A minibinder against an archaeal methyltransferase DNA-binding domain

A phenylalanine in a surface loop is the most distinctive residue of this otherwise largely polar, often basic site. It belongs to the target, an archaeal methylated-DNA-[protein]-cysteine S-methyltransferase DNA binding domain-containing protein. However plausible they seem, the structures and binding outcomes described here are computed, not measured.

The target sequence, possibly one domain of the protein, is: MYKITTEDERKLAKLGAYQQAILRLLAEVPKGKVTTYGDLAKELSKRDTNWSPFASRAVGTTMRNNPCGPQIPCHRVIKSDGTVGNFRGGAKGAVEEKIAMLKDEGVTVRRGKIDLMDFRHKFKK

The starting design, a 90-residue minibinder, is: SDDDGEDYSPDLPNEEDQEEWLDRQLAAGNIRFIKKIYNELAAEALSAYLNEPDPNSPKVRRLRAALMTLKRLIMRKMTGAQLREFLAIQ

Co-folded model of the target and the binder:
Amino acid sequence: MYKITTEDERKLAKLGAYQQAILRLLAEVPKGKVTTYGDLAKELSKRDTNWSPFASRAVGTTMRNNPCGPQIPCHRVIKSDGTVGNFRGGAKGAVEEKIAMLKDEGVTVRRGKIDLMDFRHKFKK
Amino acid sequence: SDDDGEDYSPDLPNEEDQEEWLDRQLAAGNIRFIKKIYNELAAEALSAYLNEPDPNSPKVRRLRAALMTLKRLIMRKMTGAQLREFLAIQ
Repeated sequence: MYKITTEDERKLAKLGAYQQAILRLLAEVPKGKVTTYGDLAKELSKRDTNWSPFASRAVGTTMRNNPCGPQIPCHRVIKSDGTVGNFRGGAKGAVEEKIAMLKDEGVTVRRGKIDLMDFRHKFKK
Repeated sequence: SDDDGEDYSPDLPNEEDQEEWLDRQLAAGNIRFIKKIYNELAAEALSAYLNEPDPNSPKVRRLRAALMTLKRLIMRKMTGAQLREFLAIQ
């Protein structure tokens, strides 16, 4: 679990409330695990009645604009069908970089897919 | 690629997740927030239907299914008083 620093707090303070909440939640996802856009939206909605599980699109936008990456690990967010998805707004080679980062962390990636049964992070209540 | 559509492809909540959320909102009395979310989902579903090259695409179908599920849950779980507030009939 990544511990958010004072420098991270300064960067996060420039974001809207939902974006800050997403990135703070994402910091809980450890090396060797992944989460999904939908799981982040759902978990936030469980923690705060002001948030909705329908907001996975806003999660995706937040990942693209993460000012604290890779320490706040946006590369660990994948699609609910197990596919890796985009990274750094789809820059050339970015998906390959995301896959390499995940593999280095011990996540098995095969043909751009991750077995969520093995690698999906379970948030604590 | 800079395909925000794939990153934004809706990981929409299933019926169980929708019901759990709805139960929490109803317990908190947040009818106005439920209405806001329903209207936003309805607008997104309509927009996808009108603007997608294939109106039966997986994206359109998932949005419509999530909307229909939420509508069914609302009708089942709201009291008459809650439903009147949700519909803003007055």

At the outset, binder residues P13, Q18, W21, I37, L41 and L70 surround that phenylalanine, F54, while the binder's acidic N-terminal loop runs past target R57, R64, S80 and N86. Each trial alters the best design so far, the incumbent, and is compared with it.

Trial 1 makes D4E in the binder's N-terminal loop, where the aspartate rests against target R64. The change leaves the predicted hold on the target about as it was, and is not kept. The glutamate only grazes target N86, which suggests that the original contact is dispensable here.

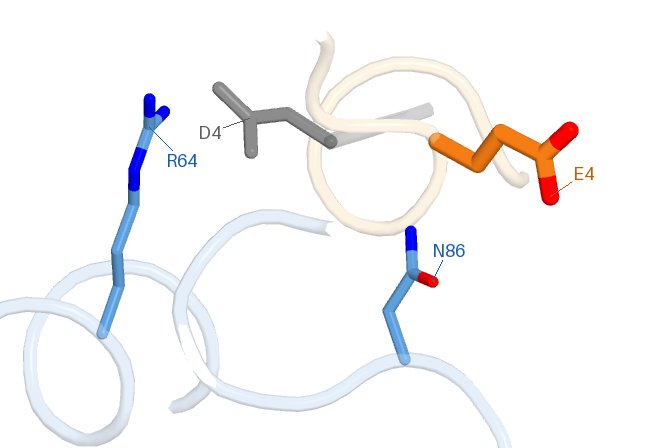
D4E beside target R64 and N86, with the old side chain gray, the new one orange and target residues blue. These views use one predicted model apiece and draw its polar contacts as dashes; a bond that most other predictions lack is treated as absent in the text.

Trial 2 makes R64K at the binder's own R64, a helix 3 residue with no lasting target contact. The modelled interaction is essentially undisturbed, and the incumbent stays. Lysine keeps the charge and likewise finds no partner.

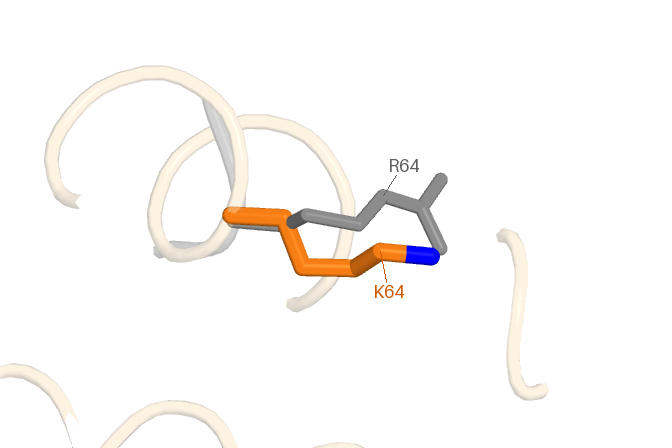
The binder's R64K, with no target residue near enough to draw.

Trial 3, Y8D, replaces a loop tyrosine lying against target R57. Introducing it leaves predicted affinity about unchanged, and it is set aside. The aspartate makes no stable contact, and the binder shifts, bringing its K59 near the similarly charged target R57. The ring seems to contribute little in the starting pose.

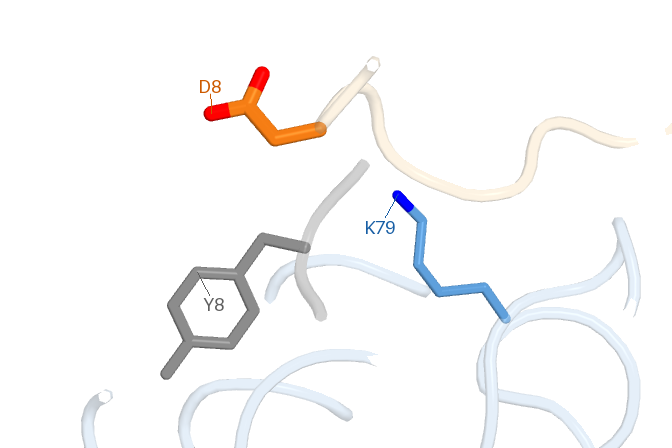
Y8D near target K79, with the old binder laid onto the new pose.

Trial 4 makes S1G at the binder's tip, where serine brushes target N86. With it in place, the binder roughly matches the incumbent in predicted binding and does not replace it. Glycine has no persistent contact, but there was probably little to lose.

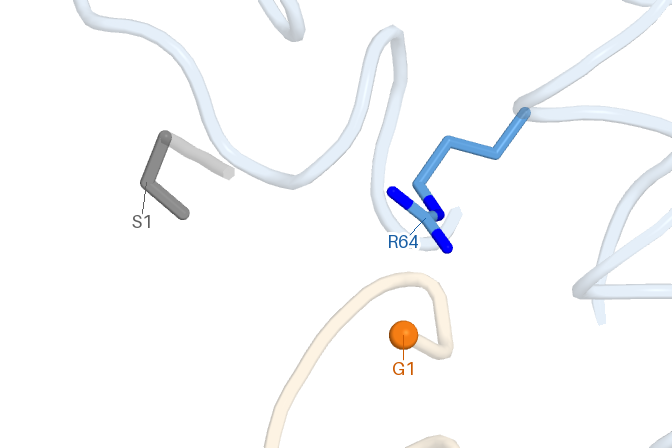
S1G near target R64, with the old binder laid onto the new pose.

Trial 5 is D3Y+R24D. The backbone of loop residue D3 hydrogen-bonds to target N86, while R24 in helix 1 bonds to the backbone of target S45 and leans on target K46. Were the binder to take on both, the expected result would be a large loss of binding, so neither is kept. No reliable pose emerges. Reversing a charge and adding a bulky ring could each be disruptive, and their effects cannot be separated.

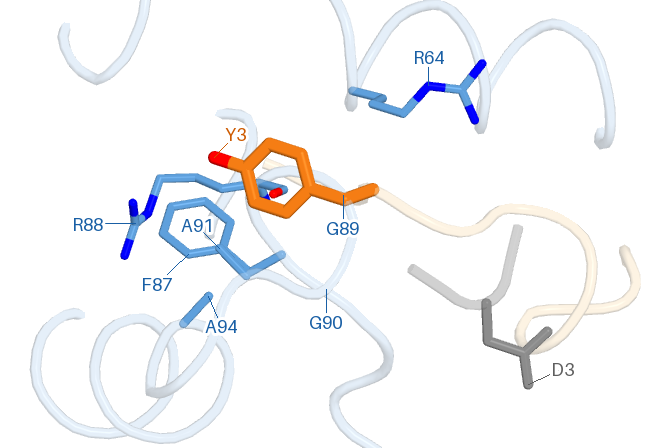
D3Y, with the variant laid onto the earlier pose, near target R64, F87, R88 and G89.

Trial 6, L87A, trims a helix 4 leucine that has no regular contact with the target. The predicted effect is favorable, and the variant becomes the incumbent. Alanine also stays off the interface, but binder E44 gains a salt bridge to target R57, and binder K59 approaches the same arginine. The bridge may help, although the contacts do not explain how this change produces it.

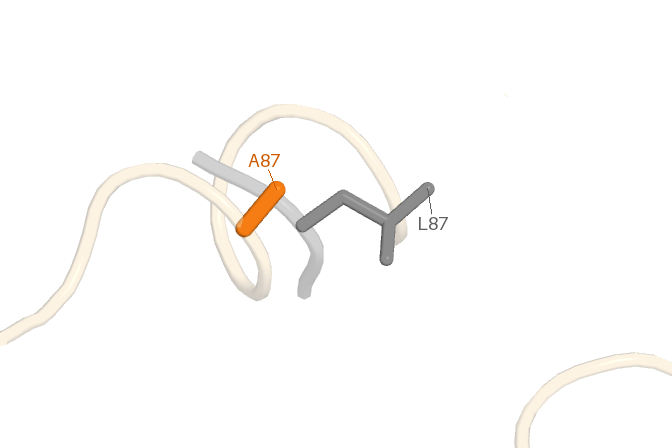
L87A, with no target residue near enough to draw.

Trial 7 revisits D4E, now that D4 both touches target R64 and forms a salt bridge with it. The computed hold remains much as it was, and aspartate is retained. Glutamate again only skims target N86, so even the salt bridge appears expendable.

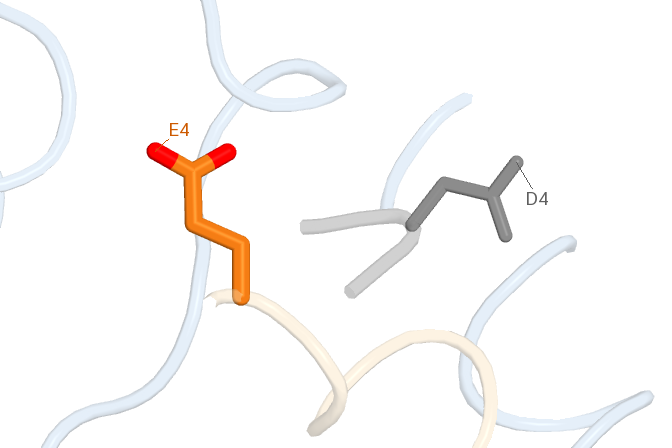
D4E, with the old binder laid onto the new pose and no target residue near enough to draw.

Trial 8, E19K, reverses a charge in helix 1 at a position with no lasting target contact. Due to this change, the modelled interaction is reinforced, and it is carried forward. The lysine has no target partner either, though binder E44 now also packs against target R57. An indirect effect on the helix or on overall charge is possible, but the contacts do not establish one.

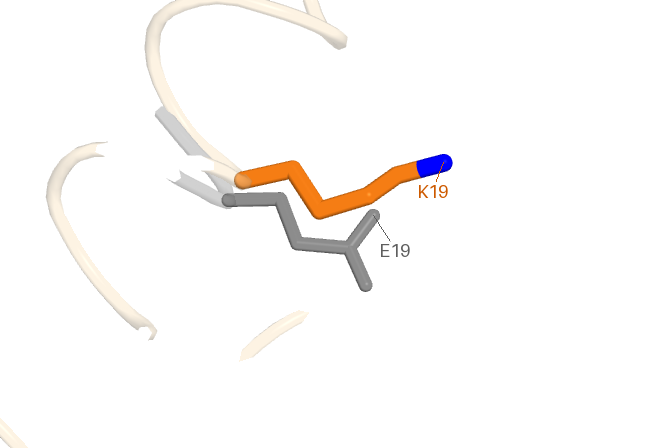
E19K, with no target residue close enough to show.

Trial 9 combines S1G+P10E in the N-terminal loop. In the incumbent, S1 shares a backbone hydrogen bond with target M63, and P10 lightly touches target S56. Introducing the pair increases predicted affinity, and both join the incumbent. G1 has no stable contact, and E10 lies against target D81 despite their like charges. The pose shifts: binder E44 stops packing against target R57, while binder E6 gains a salt bridge to target K79 and a hydrogen bond to target N86. Removing the rigid proline may let the loop settle differently. S1G was neutral alone, but in an earlier design, so the credit remains uncertain.

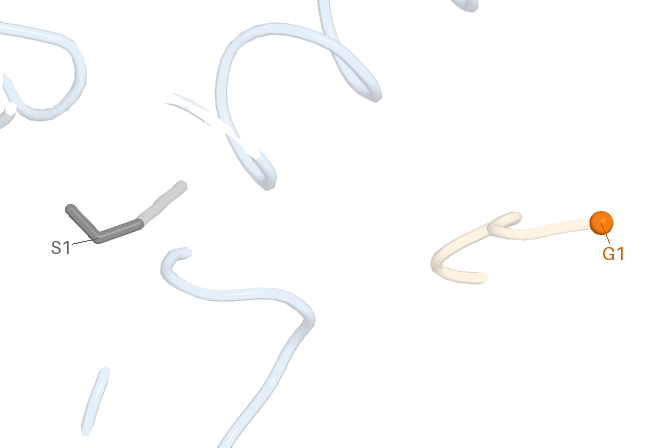
S1G, with the old binder laid onto the new pose and no target residue close enough to show.

Trial 10 is W21F+L70A. W21 in helix 1 covers target S52, P53 and F54 and hydrogen-bonds to the backbone of target W51, while L70 in helix 3 touches target F54. With both changes in place, the binder is predicted to underperform the incumbent, which stays. F21 lacks the indole NH and reaches only target P53, and A70 loses contact. A thinner enclosure of target F54 is a likely cause, though neither change is isolated.

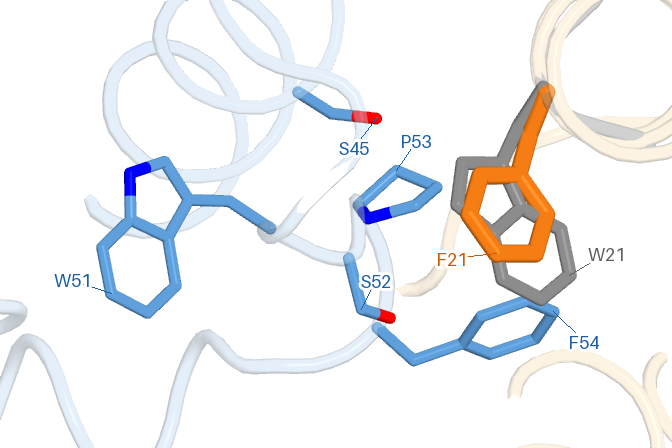
W21F with target S45, W51, S52, P53 and F54.

Trial 11 is D2N+F33Y. Loop residue D2 meets target R64 through a salt bridge and a backbone hydrogen bond, and F33 in helix 2 rests on target N50 and W51. Adopting the pair would mean a predicted loss of binding, so it is dropped. N2 keeps only the backbone bond. Y33 bonds to the backbone of target N50 and S52 but leaves W51, and several backbone bonds from the binder's loop disappear. Lost charge, altered ring packing or both could outweigh the new bonds.

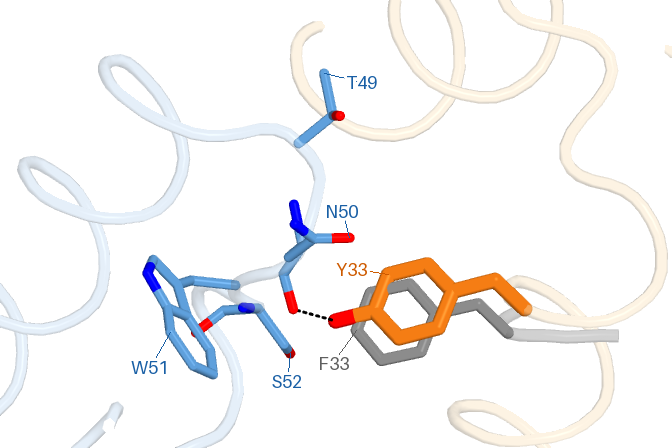
F33Y with target T49, N50, W51 and S52.

Trial 12 makes E6D+Y8D in the loop. E6 engages target R57, K79 and N86, and Y8 now lies against target Y37, S56, R57 and G60. The computed effect is strongly unfavorable, and the incumbent stands. D6 loses its partners, while D8 bonds to target S56 and R57 but gives up Y37 and G60. Aspartate may be too short at position 6. The tyrosine may also matter more than in trial 3, since it now touches more of the target.

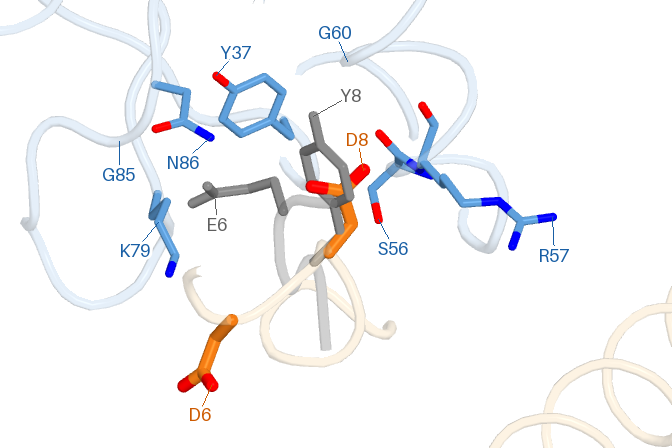
E6D+Y8D with target Y37, S56, R57, G60, K79 and N86.

Trial 13, D11E, lengthens a loop aspartate that hydrogen-bonds to target Y37, G38, S56 and S80, largely through backbone atoms. It leaves the predicted hold about the same and is not adopted. Glutamate preserves the bonds to target G38 and S80 and touches target K79, perhaps offsetting the contacts that binder E6 and D7 lose with that lysine.

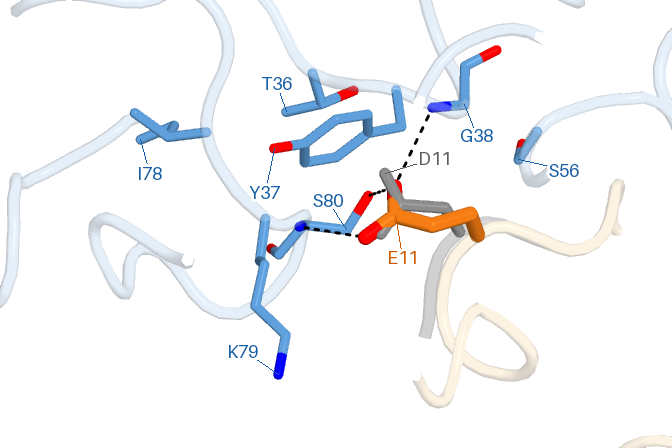
D11E with target Y37, G38, S56, K79 and S80.

Trial 14 is P13L+L70V. P13, in the loop before helix 1, sits against target P53 and F54, and L70 meets the same phenylalanine. Due to these changes, the modelled interaction is severely undermined, and both are discarded. No dependable pose is found, so distortion of the pocket around target F54 is only a guess, and either change could be responsible.

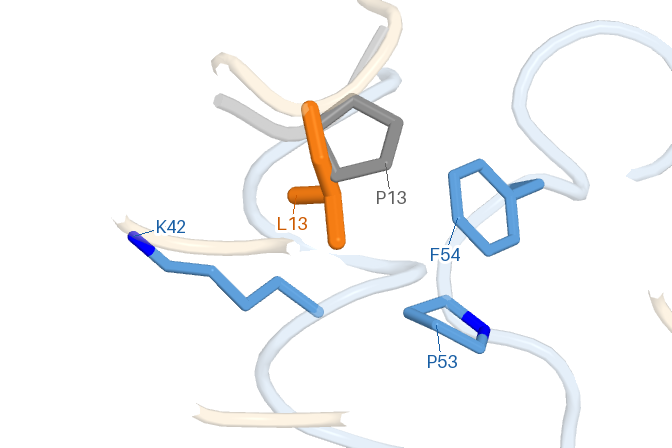
P13L with target K42, P53 and F54.

Trial 15, Q18W, places a large ring in helix 1 where glutamine borders target F54. Introducing it greatly decreases predicted affinity, and glutamine stays. Tryptophan touches both target P53 and F54, but the binder's loop rearranges, gaining some contacts while losing backbone bonds to target R57 and K79. The added bulk probably disturbs the wider fit.

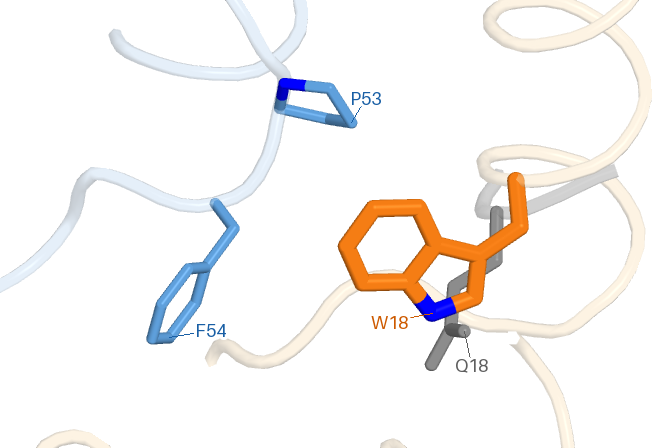
Q18W with target P53 and F54.

Trial 16 makes P13I alone, replacing the proline that lies on target P53 and F54. With it in place, the binder falls far below the incumbent in predicted binding, and proline is retained. Isoleucine keeps those partners and adds target K42, yet binder W21 loses its bond to target W51, and binder E6 and D11 lose backbone bonds to target R57 and S56, respectively. Proline's compact, constrained ring seems to help position its neighbors.

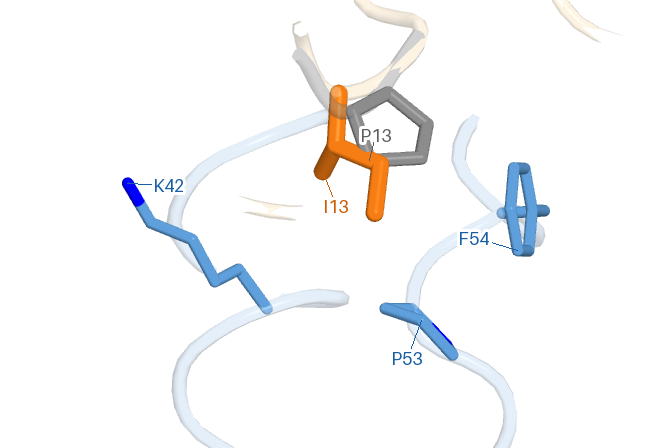
P13I with target K42, P53 and F54.

Trial 17, E44H, replaces the helix 2 glutamate that forms a salt bridge with target R57. Were the binder to take it on, weaker binding would be expected, so the incumbent remains. Histidine finds no stable partner, and the binder's loop loses backbone bonds to target S56 and R57. The negative charge plausibly holds the arginine where the loop can also meet it.

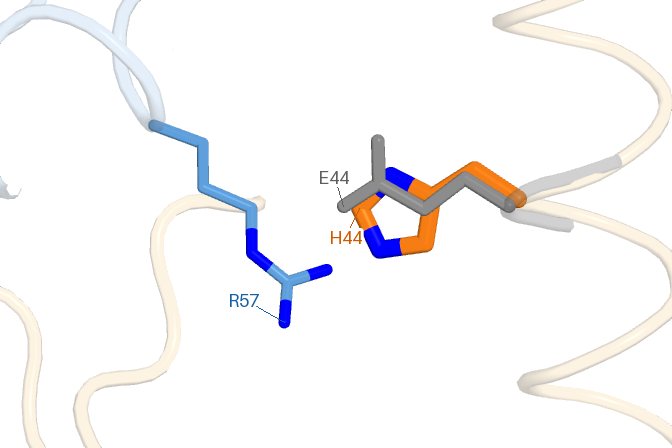
E44H with target R57.

The best design overall comes from trial 9. It carries S1G+P10E+E19K+L87A, has a confidently modelled interface and is predicted to bind far better than the start.

Its sequence is: GDDDGEDYSEDLPNEEDQKEWLDRQLAAGNIRFIKKIYNELAAEALSAYLNEPDPNSPKVRRLRAALMTLKRLIMRKMTGAQLREFAAIQ

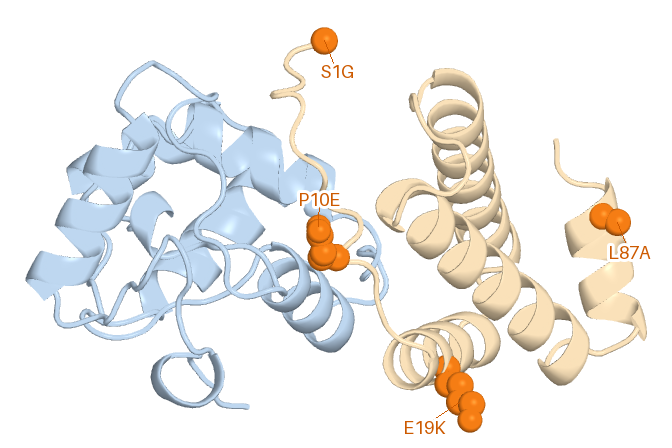
The final complex, with the target pale blue, the binder pale orange and side chains that differ from the start as orange spheres.

The predictions favor a closely fitted, mostly hydrophobic pocket around target P53 and F54, built from binder P13, Q18, W21, I37, L41 and L70, with F33 alongside on target N50 and W51. Single changes support keeping proline at position 13 and avoiding a bulky ring at 18. The case for tryptophan at 21, arginine at 24, phenylalanine at 33 and leucine at 70 rests only on paired changes.

On the polar side, the predictions favor well-placed acids: binder E44 facing target R57 and, less certainly, E6 reaching target K79 and D2 meeting target R64, with the ring of binder Y8 nearby in the final pose. Binder positions 4 and 11 accept either aspartate or glutamate. The changes to avoid are those that crowd or hollow out the pocket, or strip the binder's loop of its backbone bonds. The predicted gains come with the pocket left intact, from changes in the N-terminal loop and at positions away from the interface.